User: The target is the bacterial copper-sensing transcriptional repressor CsoR: MQAEEHDILKRLNYIEGHIAGIRKMVKEDKYCVDILRQTYAVRKAIEKLEIAILSEHLQLCVVEGIKEGREEAVINELLQLYNIAGNK

The starting design is an 81-residue minibinder: SLKEYMEKVLEKKEKKEKKMSKRGKRIFKIMKLVAPIYQMLLNRLEDDDDDDDTEEDIKNLEKIFKKLFNKLLDEFIEANQ

Predicted complex (target, then binder):
Amino acid sequence: MQAEEHDILKRLNYIEGHIAGIRKMVKEDKYCVDILRQTYAVRKAIEKLEIAILSEHLQLCVVEGIKEGREEAVINELLQLYNIAGNK
Amino acid sequence: SLKEYMEKVLEKKEKKEKKMSKRGKRIFKIMKLVAPIYQMLLNRLEDDDDDDDTEEDIKNLEKIFKKLFNKLLDEFIEANQ
């Protein structure tokens, strides 16, 4: 297991625990605004997870691709990532 | 800032684009894409304006992209020798 996969799994574990907490709040009929604040916090945690995954993949992809002379494939992948990261 | 550093390096090297090798030109294209991707990811992190973990995530993002950009710069220089 790679060190960076371990970090991503830790972030996933946190998100899973947070979602379980939201489920409990719903079952206890907590005030809806309080529940929404928690769902917003989960969404931000997922965004941070996405950035961590993207940063790791980008570093590995670019370094390996340059070393192996596949610069055009790297360019195409970066353009795809640019559309994902910057757009929607 | 890292963004300013990358932009200054890119601006300086772009003035000598005609002296680049074919591989150097391809690496330079990659370098030009790294800066805006970094900025977009940074903007997404900074959109969360009150989380204590956000500043550490910003530092980690900067560390990763600085290392990446400097590695690309080294390969770019080597490709043009």

How does it sit?

Model: Every structure and binding effect here is computed, not measured. The binder's second and third helices lie against a helical face of CsoR. Binder I30, L33, I37, L68 and L72 cover a nonpolar patch that includes target L58, V62, I66, L78 and Y82. Binder R23 and R26 form salt bridges with target E71, as binder R44 does with target E47 and E50.

User: What does R26→K + Q39→N + M40→L do to the binder?

Model: R26 meets target E71 and E72, M40 touches Y82, A85 and G86, and Q39 has no steady partner. Predicted affinity is about the same, so the start remains the running best. K26 loses the salt bridge and L40 loses G86, which suggests neither contact is essential.

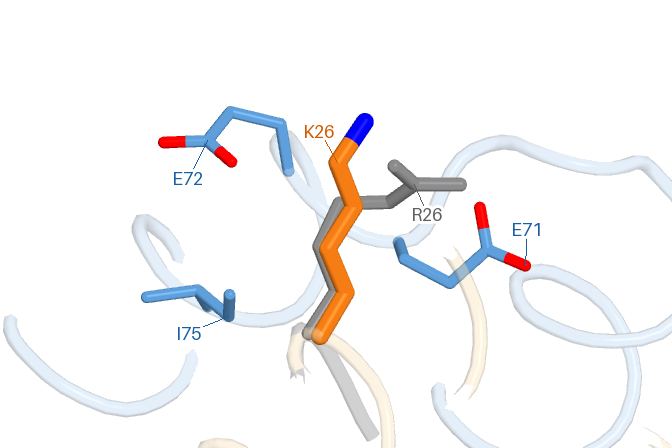
R26→K near target E71, E72 and I75, with the old side chain gray, the new one orange and target residues blue. Only one of the repeated predictions is pictured each time, with dashes for its possible hydrogen bonds; some don't hold up in repeat predictions, and the text doesn't count them.

User: And I37→T + D57→S + F65→W?

Model: I37 rests on target L58, L78 and Y82, D57 pairs with R11, and F65 grazes S55 and L58. This step comes out behind in the prediction. S57 and W65 hydrogen-bond to R11 and S55 respectively, but T37 only brushes Y82. Lost nonpolar packing may outweigh the new bonds.

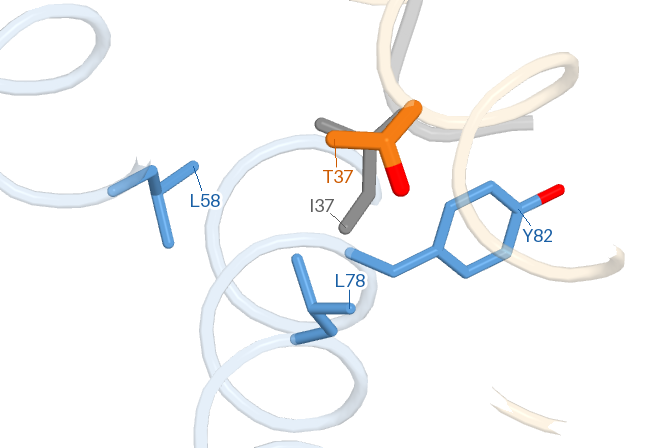
I37→T beside target L58, L78 and Y82.

User: What about M40→F + L68→F?

Model: M40 covers target Y82, A85 and G86, while L68 sits on L58 and V62. The pair is disfavored by the calculation. F40 keeps only A85, and F68 shifts to Q59, V62 and V63. Binder I30, I64 and L72 lose contacts too, so the rings may be too bulky.

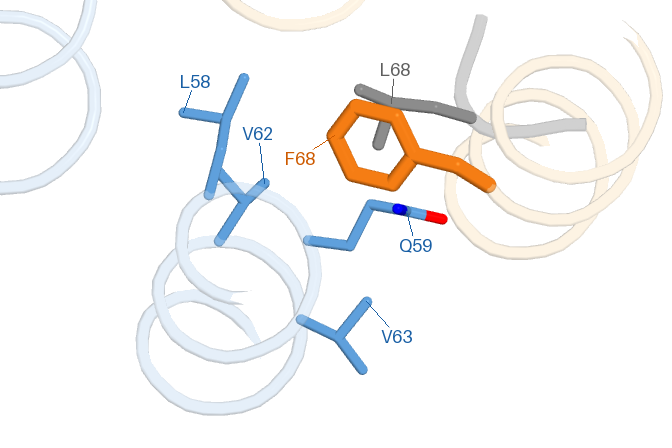
L68→F with target L58, Q59, V62 and V63.

User: How does M40→K + I64→K + L72→I fare?

Model: M40 has those same partners, I64 touches target S55 and Q59, and L72 touches V62 and I66. Predicted affinity is higher, and this becomes the running best. K40 and I72 preserve the old contacts, while K64 gains a salt bridge to target E4 and a backbone hydrogen bond with Q59. Adding polar links while keeping most packing plausibly helps, though no substitution is tested alone.

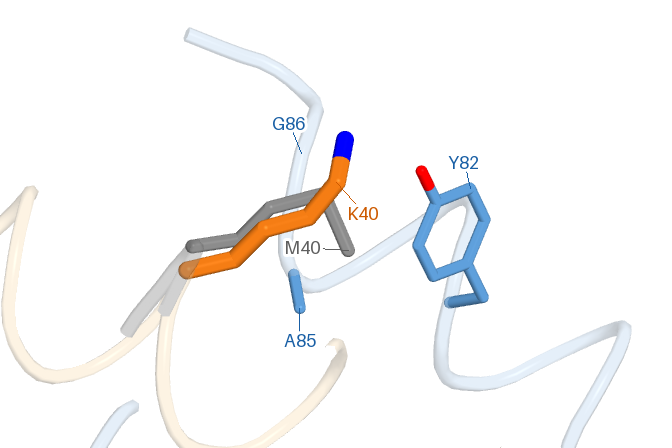
M40→K against target Y82, A85 and G86.

User: What comes of I27→P + K29→N + I72→S?

Model: I27 contacts target I66, K29 contacts I75, and I72 spans V62 and I66. The variant is a far poorer predicted binder. It has no reliable placement from which to read contacts. Proline may disrupt the helix, and serine offers little nonpolar surface.

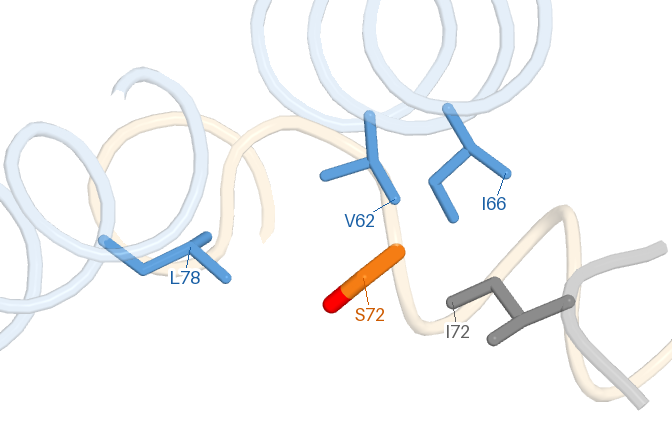
I72→S, laid onto the earlier design's pose, near target V62, I66 and L78.

User: And K40→P + L41→I + R44→T?

Model: K40 lies on target Y82, A85 and G86, and L41 on I51, L54 and A85. R44 pairs with E47 and E50 and touches I51 and K88. Predicted affinity is lower. P40 has no stable contact, I41 loses A85, and T44 makes no salt bridges. A proline within the helix is one plausible cause.

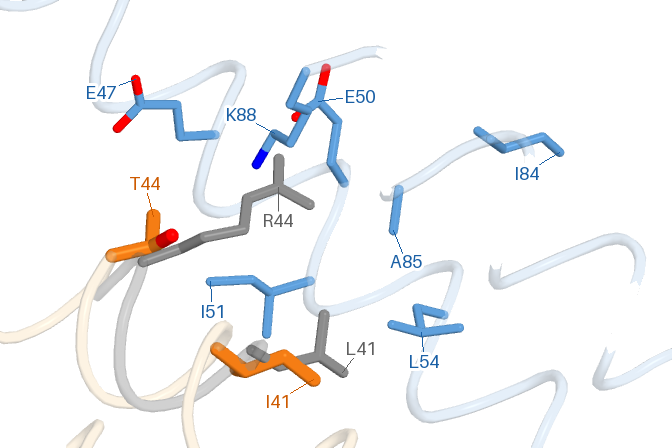
R44→T and L41→I among target E47, E50, I51, L54 and A85.

User: How about I37→V + Y38→L + E75→Q?

Model: I37 touches target L78 and Y82, Y38 hydrogen-bonds to S55 and Q59, and E75 meets I66 and K67. The calculation disfavors this step. V37 trades L78 for L58, L38 touches only L58, and Q75 loses K67. Leucine cannot replace tyrosine's hydrogen bonds, which may contribute.

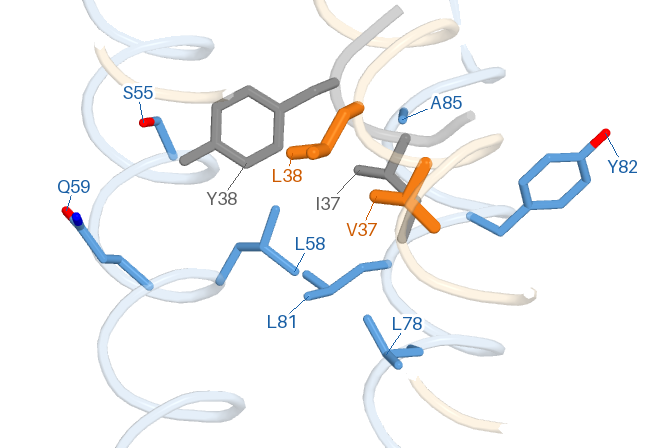
I37→V and Y38→L near target S55, L58, Q59, L78 and Y82.

User: What happens with R23→K + R44→T?

Model: R23 engages target E71 and the I66 backbone, and R44 pairs with E47 and E50. The prediction is about level, so the running best stands. K23 keeps both interactions, while T44 simply rests on E47 and I51. The salt bridges of R44 therefore look dispensable.

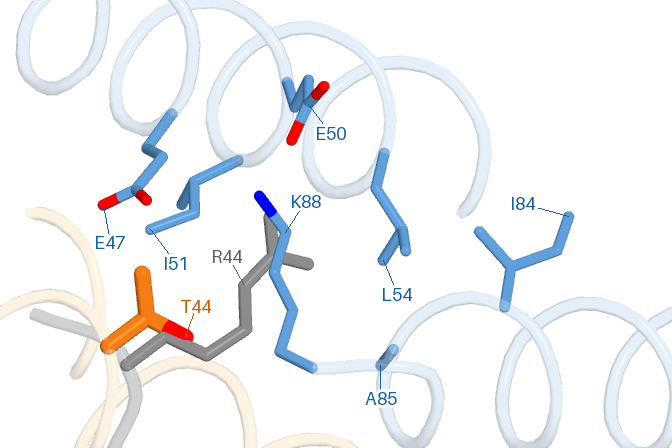
R44→T beside target E47, E50 and I51.

User: And I30→L + K40→R?

Model: I30 nestles among target I66, E71, V74, I75 and L78, and K40 covers Y82, A85 and G86. The variant comes out far behind in the prediction. No trustworthy complex emerges, so contacts cannot explain why. Both substitutions are conservative, hinting that exact shape matters at one site or both.

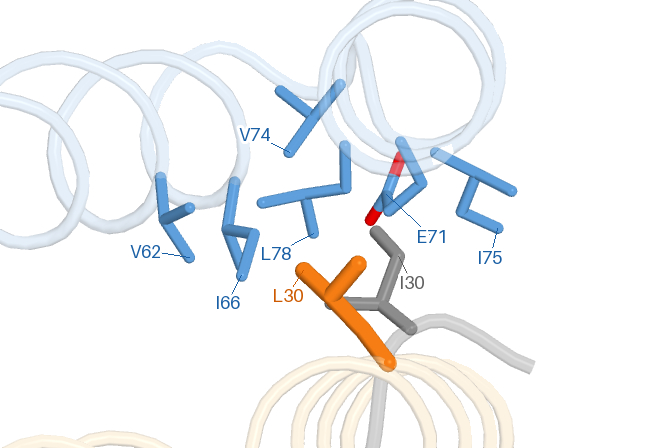
I30→L amid target I66, E71, V74, I75 and L78.

User: What does R26→K + P36→G do?

Model: R26 pairs with target E71 and touches E72, while P36 leans on Y82. This is a better predicted binder and the new running best. K26 lies against E71 and I75, G36 hardly reaches Y82, and binder V34 and I37 gain packing on target V62, L58 and L81. Removing proline may let the helix settle. R26→K appeared earlier in a neutral step, which fits that reading without proving it.

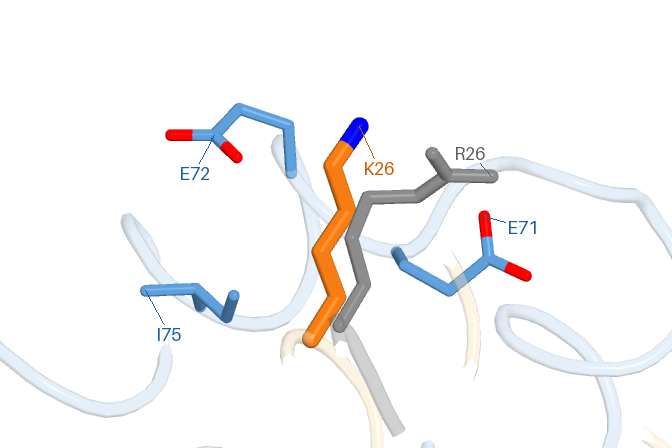
R26→K with target E71, E72 and I75.

User: How about D47→E + F65→Y?

Model: Binder D47 pairs with target K88, and F65 skims Q59. Predicted affinity hardly moves, and neither is kept. The new glutamate only grazes K88 and the tyrosine still skims Q59, so both positions seem peripheral.

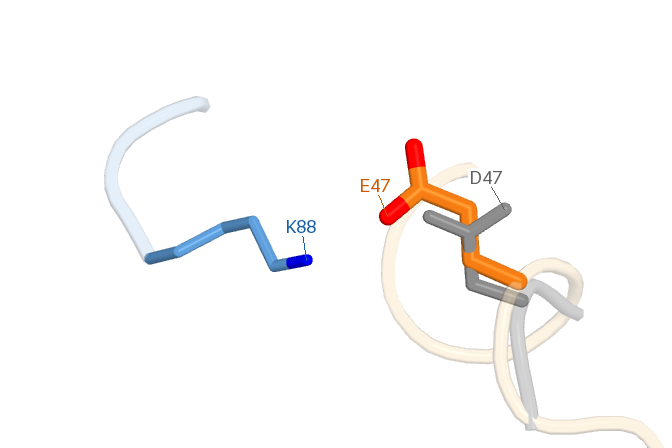
D47→E near target K88.

User: And D47→E + E56→K?

Model: D47 has its bridge to target K88, while E56 has no regular partner. The calculation shows no clear preference, leaving the running best in place. Neither new side chain holds a contact, suggesting the bridge adds little.

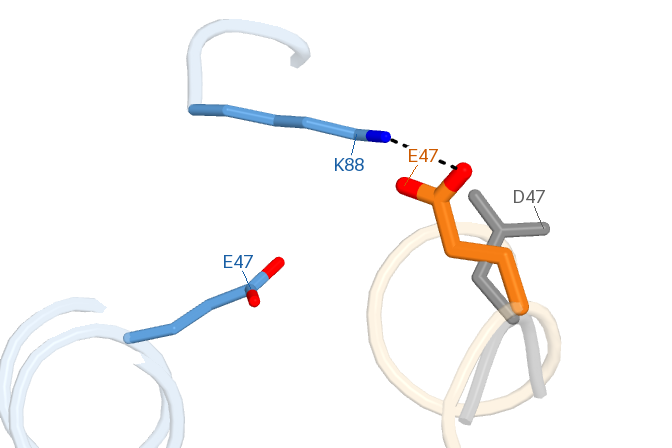
Binder D47→E with target E47 and K88.

User: What of I30→L + L41→F + D53→N?

Model: I30 fills its site around target V74 and L78, L41 touches I51, L54 and A85, and D53 brushes K48. Predicted affinity is much lower. L30 and F41 keep the old partners, L30 adds V62, and N53 has none. Binder V34 loses target V62 and L78, perhaps through crowding, but the contacts explain so large a drop poorly.

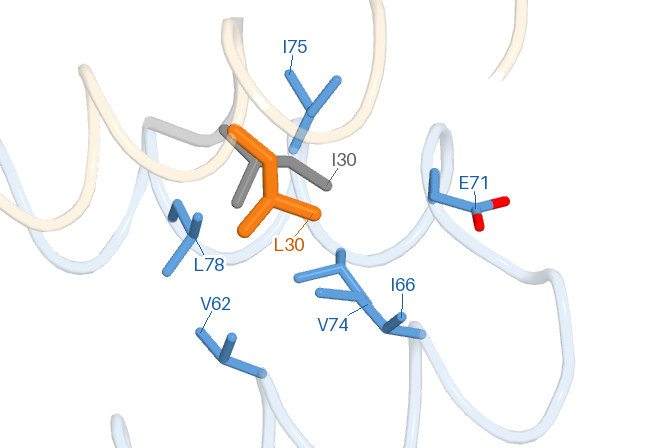
I30→L among target V62, I66, V74, I75 and L78.

User: How does I27→Q + Y38→Q + L41→A fare?

Model: I27 touches target I66, Y38 bonds to S55 and Q59, and L41 covers I51, L54 and A85. The step is strongly disfavored by the calculation. All three replacements make only glancing contact, probably stripping away both packing and hydrogen bonds.

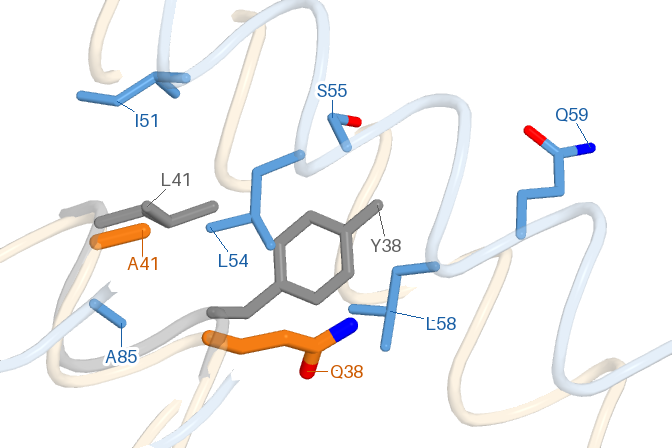
Y38→Q and L41→A near target I51, L54, S55, L58 and Q59.

User: And I27→S + I37→E + E75→W?

Model: I27 meets target I66, E75 meets I66 and K67, and I37 sits among L58, L78, L81 and Y82. The result is a much poorer predicted binder, with no dependable bound arrangement. Burying glutamate's charge in a nonpolar patch is a likely cost, though the other substitutions may matter too.

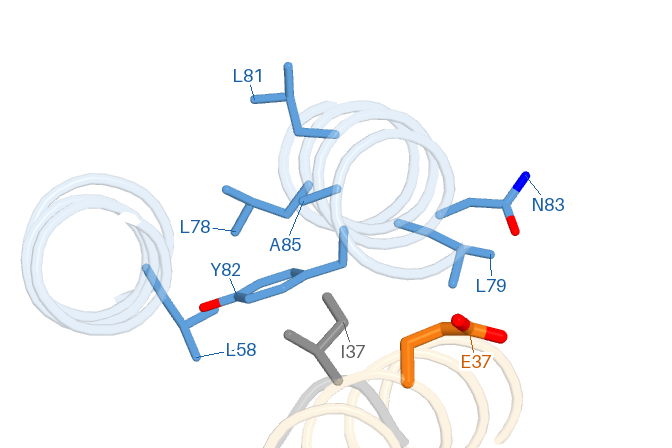
I37→E facing target L58, L78, L81 and Y82.

User: What about R23→K + D47→E?

Model: R23 holds target E71 and the I66 backbone, and D47 pairs with K88. The variant roughly ties in the prediction and is not carried forward. Both salt bridges survive, and the lost backbone hydrogen bond apparently matters little.

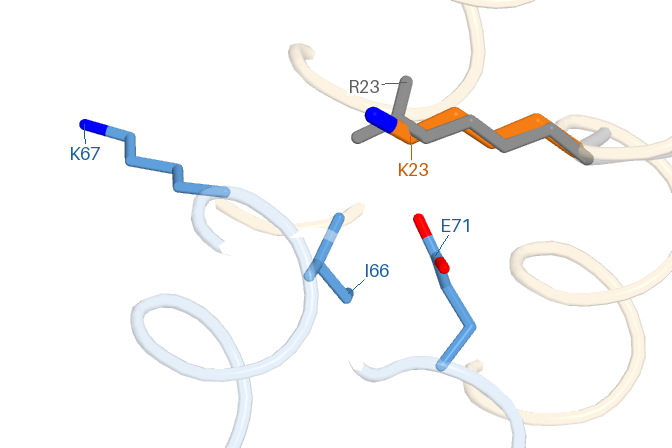
R23→K beside target I66, K67 and E71.

User: What comes of R44→T + D47→E?

Model: R44 bridges to target E47 and E50 and bonds to the backbones of A85 and N87, while D47 pairs with K88. Predicted affinity is essentially unchanged, and the running best stays. T44 touches only I51, and the glutamate keeps K88. Arginine's polar links may gain little over contact with water.

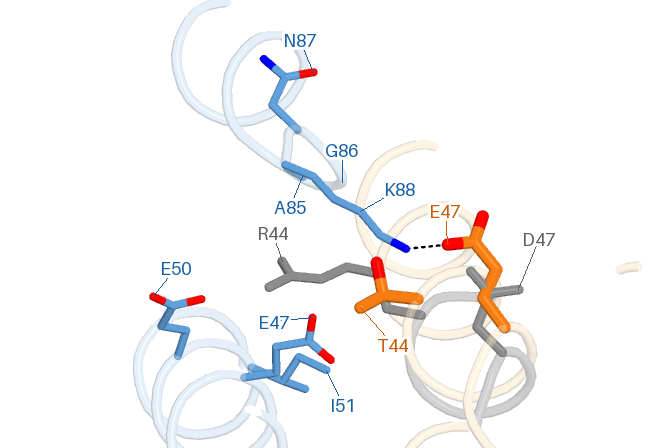
R44→T and D47→E near target E47, E50, I51 and K88.

User: And L33→F + L61→N?

Model: L33 lies on target I75, L78 and L79, and L61 on I51. This pair falls far behind in the prediction. F33 trades I75 for Y82, N61 scarcely reaches I51 and S55, and binder Y38 loses its hydrogen bonds. Added bulk at one site and lost packing at the other may shift the helices.

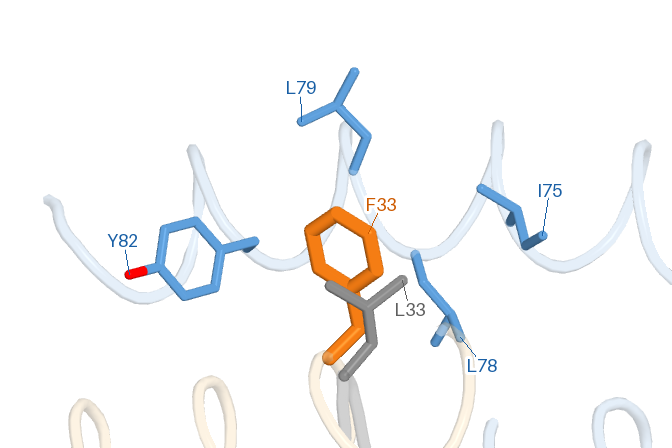
L33→F with target I75, L78, L79 and Y82.

User: How about Y38→W + L45→K?

Model: Y38 bonds to target S55 and Q59 and rests on L58, while L45 touches I51. Predicted affinity is lower. W38 finds no lasting contact, and K45 only grazes K48 and I51. Tryptophan may fit poorly, and lysine brings a like charge near target K48.

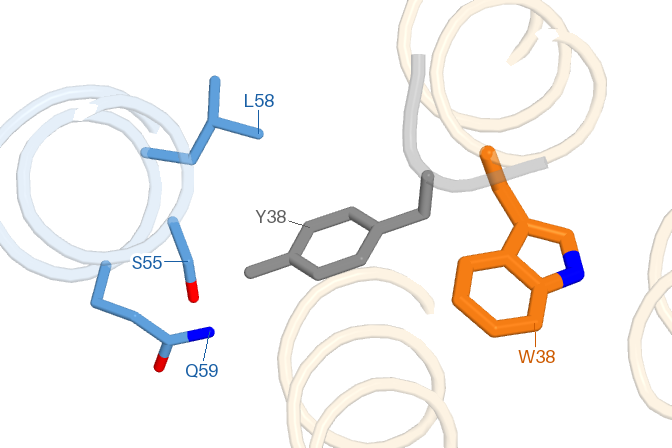
Y38→W beside target S55, L58 and Q59.

User: Which design is best overall?

Model: It carries R26→K + P36→G + M40→K + I64→K + L72→I. It is a far better predicted binder than the start, with a confidently modelled interface.

Its sequence is: SLKEYMEKVLEKKEKKEKKMSKRGKKIFKIMKLVAGIYQKLLNRLEDDDDDDDTEEDIKNLEKKFKKLFNKILDEFIEANQ

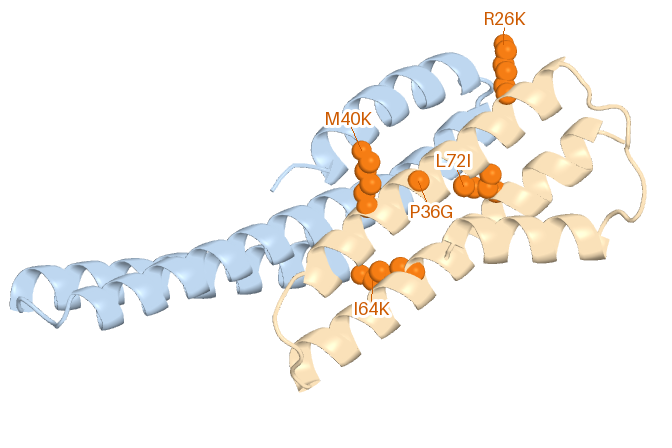
The final complex, with the target pale blue, the binder pale orange and side chains that differ from the start as orange spheres.

User: What does this target want from a binder?

Model: The predictions favor closely fitting aliphatic side chains along CsoR's nonpolar face, though grouped substitutions leave individual roles inferred. Binder I27, I30 and I72 surround target I66, while L33, V34 and I37 gather at target L78. Binder L41, L45 and L61 cover target I51, and L68 meets target L58.

Among polar contacts, the favored design has binder Y38 hydrogen-bonding to target S55 and Q59, K64 pairing with target E4, and K40 lying along target Y82 and A85. Binder positions 23, 44 and 47 look tolerant, accepting lysine, threonine and glutamate respectively.

The calculation disfavors combinations that put proline in the second helix, make the nonpolar positions smaller or polar, or replace Y38. It also disfavors those with phenylalanine at binder positions 33, 41 or 68, and even those with leucine in place of I30.